The target was a DUF3168 domain-containing protein from Micrococcaceae.

Target sequence: MPSWYPRAEQLVLDWLRAGTSAPVFTETDENLATLAPALKVQVFGGGSSVQMTRSPSVEVCAYAAGRGAALDLMDEADRRMMALAGSGFESRFVDDVRLLFHPSVEPYANTGLHQATATYTIDIRPQ

Starting minibinder sequence: SIELLKFTPRKSLNPNLYIGFVDVLDGDEEKEIAYRVNKKTDKIEARDLEKREEPSEDVKKFVLDVVKKYN

Computed backbone of the complex, before any changes:
Amino acid sequence: MPSWYPRAEQLVLDWLRAGTSAPVFTETDENLATLAPALKVQVFGGGSSVQMTRSPSVEVCAYAAGRGAALDLMDEADRRMMALAGSGFESRFVDDVRLLFHPSVEPYANTGLHQATATYTIDIRPQ
Amino acid sequence: SIELLKFTPRKSLNPNLYIGFVDVLDGDEEKEIAYRVNKKTDKIEARDLEKREEPSEDVKKFVLDVVKKYN
């Protein structure tokens, strides 16, 4: 079988699920008030490559009741994300993880939750 | 001078943010710029993805104008 790029969104989803205290989703249409504390992740970009490396962007959101709880969950997720580089998780290798945009925190609509949002870049090669 | 080459908006998981990518021609140099714009304050954060640095204020302003015009 020819090597190819691992599916970045599934890789990050599985990695976060395996090492954070909260459930992790890619799509939940709207029931975060019942699911919190929770994480959401989304992957986009990454079509440009240098020497076979793609660098998609990863958005991670933490949702919790209160600003401090959202930030605490985001800190947990950040530590987990930074540990992804070189981990070899489930036979998938991520060469590097970089913080693209630092966490920002704000109230999440009229839900009584706060959301923290950070964005990362990850480097992946065919495997 | 700065010219728009490509505008690739994405839907953020955070409804208060515009996120995405703007490719620009800055002089003779093509740049791919990732952006995050707060819809309420117009605060922009941007990163030149190749150089891994904050782009110039002129490029950030151009990107913000594109984001506001087409969103």

All structures and outcomes described here were computed rather than measured, so real binding may differ.

The first variant, A34M/R52E, ranked about level with the starting design, which remained the running best. On the binder's third strand, A34 had rested against target L100 and F101; methionine kept F101 but traded L100 for S57 and T119. In a binder loop, R52E replaced a like-charge pairing with target R98 by a salt bridge. That looked attractive, and the contacts did not explain why no gain followed.

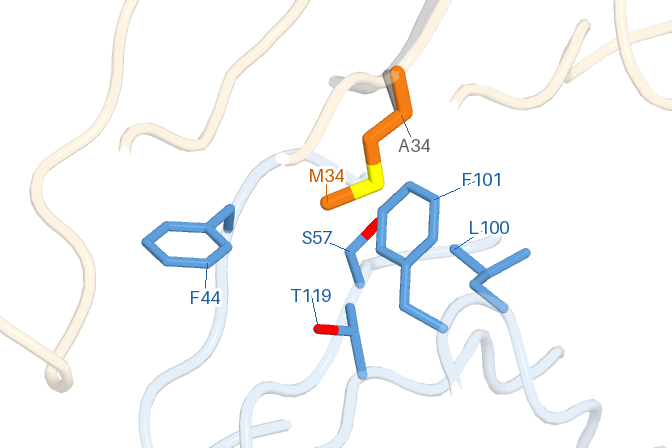
A34M beside target S57, L100, F101 and T119, with the old side chain gray, the new one orange and target residues blue. Throughout, dashed lines are the polar contacts of just the one model drawn; the text counts only contacts that most of the models share.

L13Y/R36M came out far behind in the prediction and could not be placed reliably on the target. The binder's loop residue L13 had nestled among target K40, V41, Q42, E59 and C61, while R36, on the third strand, lay against target F101 and hydrogen-bonded to the backbone of H102 and T117. Tyrosine may have been too bulky, and a methionine side chain cannot donate those bonds, but the two effects could not be separated.

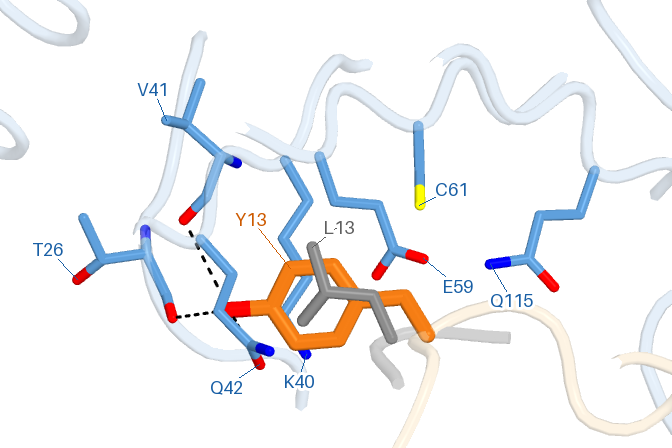
L13Y among target K40, V41, Q42, E59 and C61.

S12G was predicted to weaken binding. This loop serine had formed a hydrogen bond with target E59, whereas glycine only grazed Q42 and E59. Losing the hydroxyl probably mattered, and glycine may also have loosened the loop.

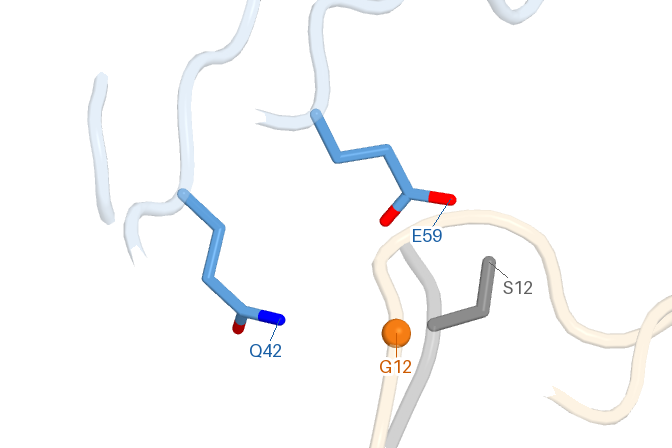
S12G near target Q42 and E59.

The calculation strongly disfavored S12D/N38D and gave no dependable bound arrangement. Aspartate at binder position 12 would bring a negative charge toward target E59, the serine's former partner. Binder N38, on the third strand, had only brushed target E106, another acid, so repulsion was plausible at either site.

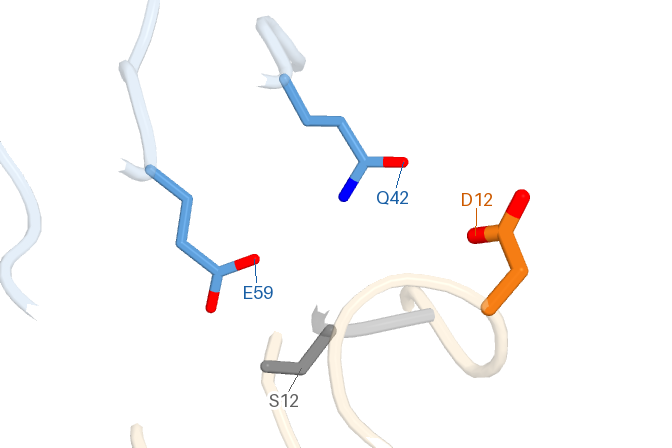
S12D, overlaid on the earlier design's pose, with target Q42 and E59.

R10S/R36Y ranked far lower than the running best. Serine at loop position 10 still met target F44, as arginine had. Tyrosine at 36 preserved the contact with target F101 but lost the bonds to the backbone of H102 and T117. That loss was the more visible cause, although the shorter side chain at 10 may have contributed.

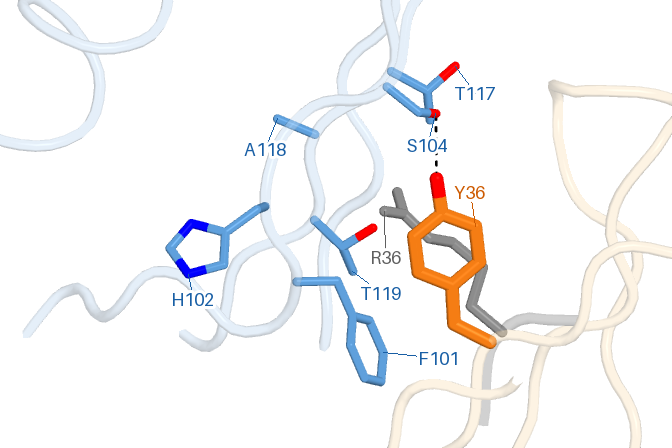
R36Y with target F101, H102, T117 and T119.

N14V/E32A was predicted to bind much worse. Valine stayed against target Q115 and T117 but lacked the loop asparagine's hydrogen bonds to E106 and T117. On the third strand, E32A removed only a faint contact with target S48. The missing amide was therefore the likelier explanation, since a nonpolar replacement can leave polar neighbors without partners.

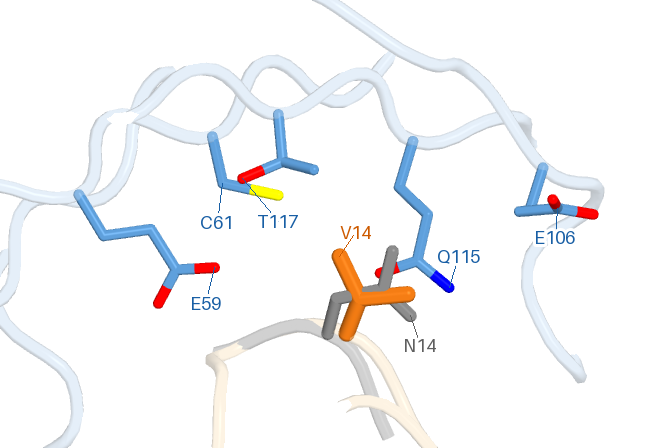
N14V beside target E106, Q115 and T117.

With S12G/E45I, the design fell far behind in the prediction, and its position on the target became uncertain. The serine that bonded to target E59 was gone, as was the fourth-strand glutamate that leaned on target F101. Because S12G alone had cost less, E45I appeared to add harm, at least in this combination.

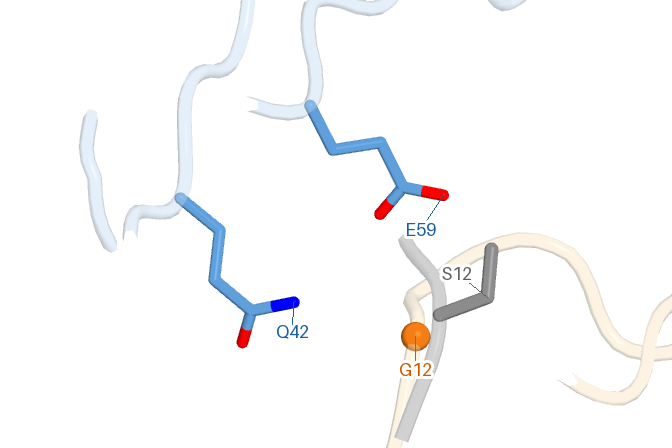
S12G, superimposed on the earlier design's pose, near target Q42 and E59.

R47I left the ranking essentially unchanged and was not kept. Arginine and isoleucine at this fourth-strand position both contacted target L100, suggesting that the positive charge was dispensable.

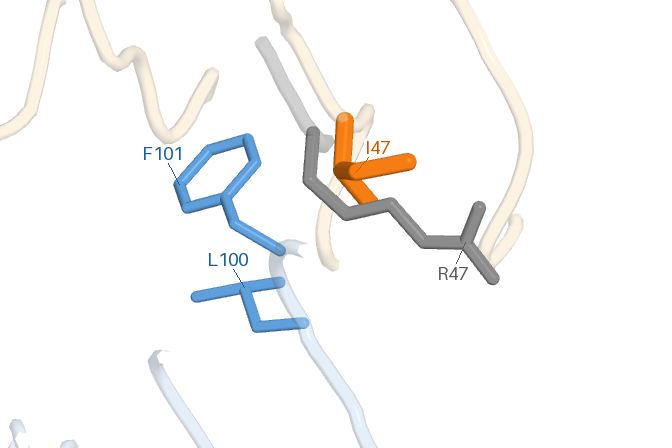
R47I next to target L100 and F101.

R36F was predicted to weaken binding greatly, and no trustworthy placement emerged. As a lone substitution, it isolated the importance of binder R36. A phenyl ring could in principle lie against target F101, but it cannot donate hydrogen bonds to the backbone of H102 and T117, so arginine's polar tip was probably needed.

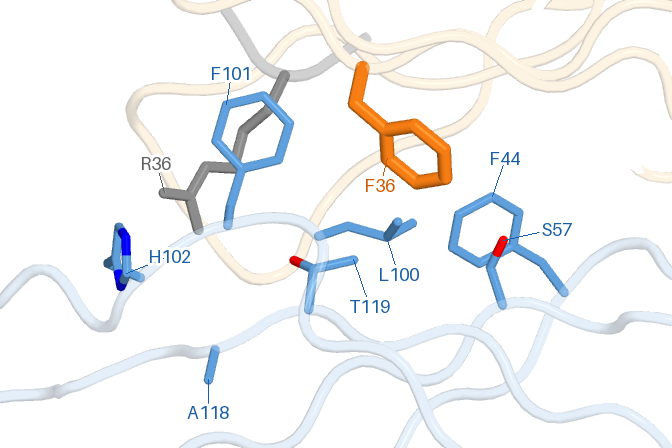
R36F with target L100, F101, H102 and T119.

N14R also ranked far lower, with its binding geometry unresolved. Arginine might have seemed a natural partner for target E106, but it is much longer than the asparagine that had bridged E106 and T117. Together with the valine variant, this suggested that the site needed both compact size and polarity.

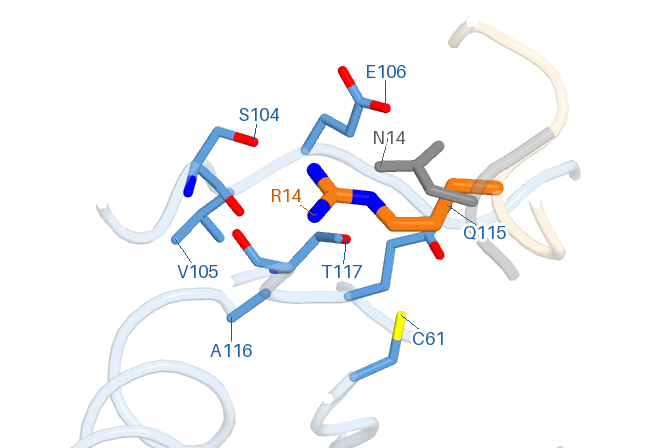
N14R, laid onto the earlier design's pose, among target S104, E106, Q115 and T117.

The calculation neither favored nor disfavored N16D/R52I, and the running best stood. Aspartate in the binder loop stayed against target E106 but lost asparagine's hydrogen bond to it. Isoleucine kept contact with target R98 without the like charge, while binder R47 and L49 gained contacts with target F101 and L100, respectively. Gains and losses may have canceled, or each may have been small.

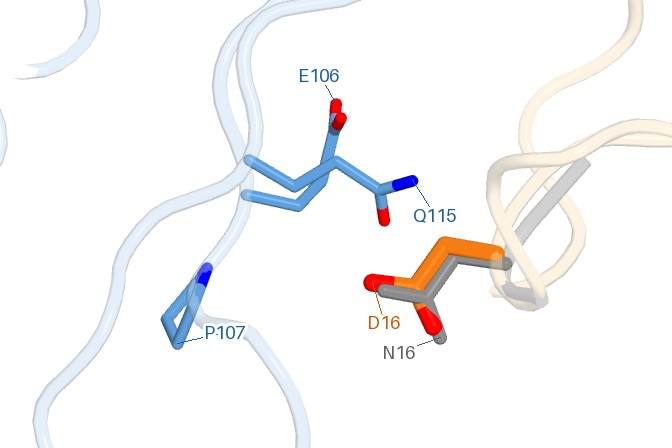
N16D near target E106, P107 and Q115.

R47M came out ahead in the prediction and became the running best, so subsequent variants carried it. Methionine met target L100, just as arginine and isoleucine had, so the contacts alone did not explain the gain. Since isoleucine had not helped, hydrophobicity seemed insufficient; a flexible, unbranched, uncharged side chain may have fitted the leucine better.

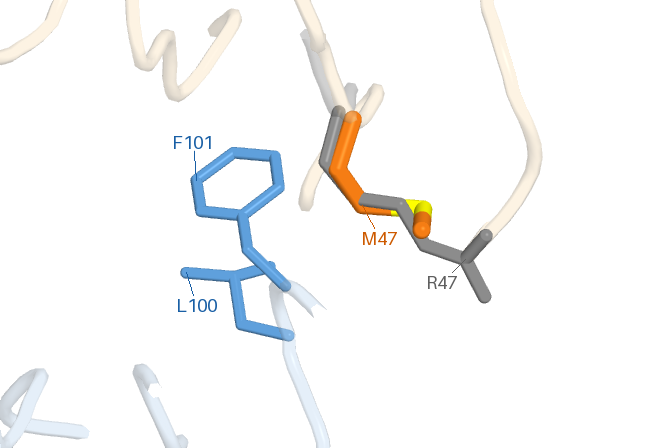
R47M beside target L100 and F101.

S12L/R36V was predicted to bind far worse than the new running best, and its bound structure was unreliable. Both substitutions removed side-chain hydrogen-bond donors, one to target E59 and the other to the backbone of target H102 and T117. Earlier single substitutions had shown both positions to be sensitive, so either could have contributed.

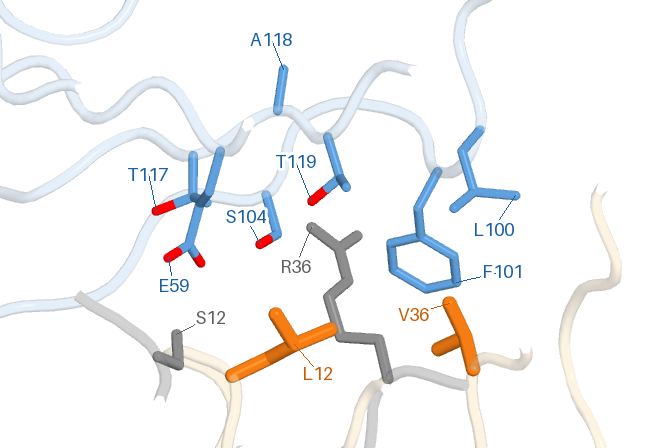
R36V and S12L with target E59, F101, T117 and T119.

I19K/A46H was heavily disfavored by the calculation. On the second strand, lysine retained isoleucine's contact with target F44 and added a hydrogen bond to Q42 and a salt bridge with E59. Binder position 46, on the fourth strand, only skimmed target F101 before and after, while binder N16 lost its bond to target E106. The new polar contacts may not have repaid the cost of stripping water from lysine, or histidine may have disturbed the binder's fold.

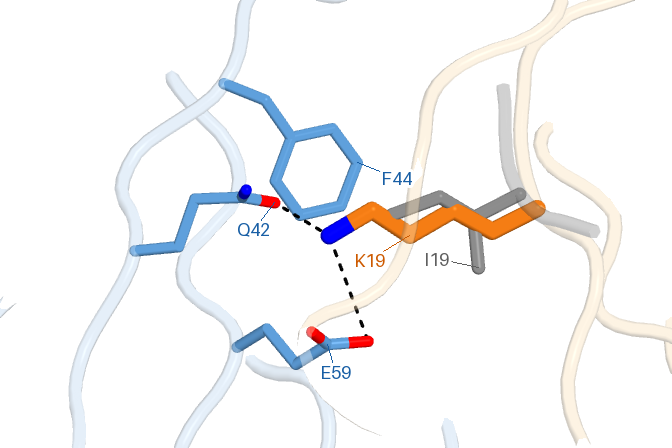
I19K among target Q42, F44 and E59.

R10Y/E53R was predicted to strengthen binding, and both substitutions joined R47M in the running best. Tyrosine kept the contact with target F44 and extended it to G45, plausibly because a flat ring suits an aromatic neighbor and the exposed backbone at a glycine. Binder loop position 53 had no persistent target contact in either form. R10Y was thus the likelier contributor, although it was not tested alone.

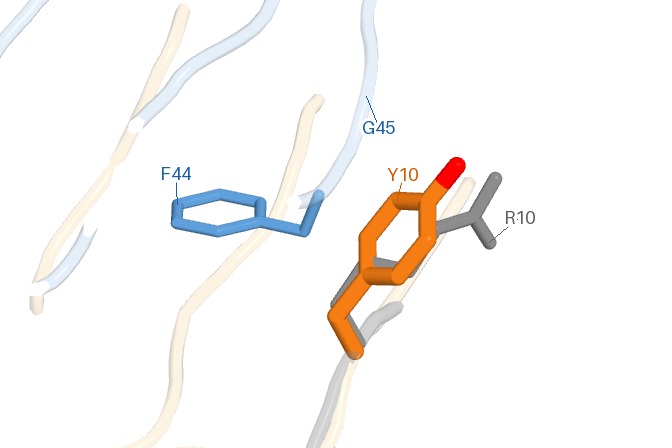
R10Y next to target F44 and G45.

I19N/R36Y ranked far below the running best. Asparagine stayed against target F44 and bonded to E59; tyrosine touched target F101 and T119 and bonded to E59 and T119, replacing arginine's backbone bonds. Elsewhere, binder M47, L49 and R52 gained contacts with target R98, S55 and D123, respectively, the last a salt bridge, while binder P15 and A34 lost target Y108 and F101. The binder appeared to have shifted, and its new interactions seemingly did not make up for the old ones.

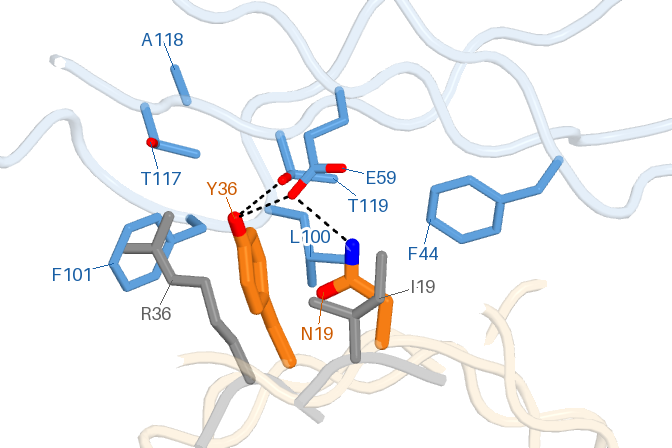
R36Y and I19N with target F44, E59, F101 and T119.

The overall best design carried R10Y/R47M/E53R and ranked far higher than the start, with a confidently predicted interface.

Final sequence: SIELLKFTPYKSLNPNLYIGFVDVLDGDEEKEIAYRVNKKTDKIEAMDLEKRREPSEDVKKFVLDVVKKYN

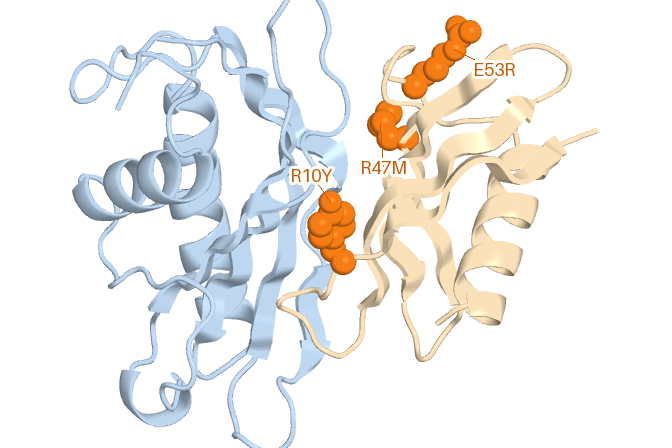
The whole final complex, with the target pale blue, the binder pale orange and the side chains of R10Y/R47M/E53R as orange spheres.

For this target, the predictions favored a binder loop with compact polar side chains: S12 bonding to target E59, and N14 to target E106 and T117. Between them, binder L13 filled the site around target V41 and C61. They also favored arginine at binder position 36, combining contact with target F101 and hydrogen bonds to the target backbone; every variant that replaced it ranked far lower.

Around these anchors, the favored design covered target F44 with the aromatic or nonpolar binder residues Y10, I19 and F21, set M47 against target L100, and kept E45 beside target F101. The calculation argued against glycine at 12 and arginine at 14 and, less directly through paired substitutions, against acidic or nonpolar residues at 12, a large ring at 13, valine at 14 and polar residues at 19. No variant that added a salt bridge came out ahead in the prediction, so preserving the anchoring hydrogen bonds while refining nearby nonpolar contacts appeared the better route.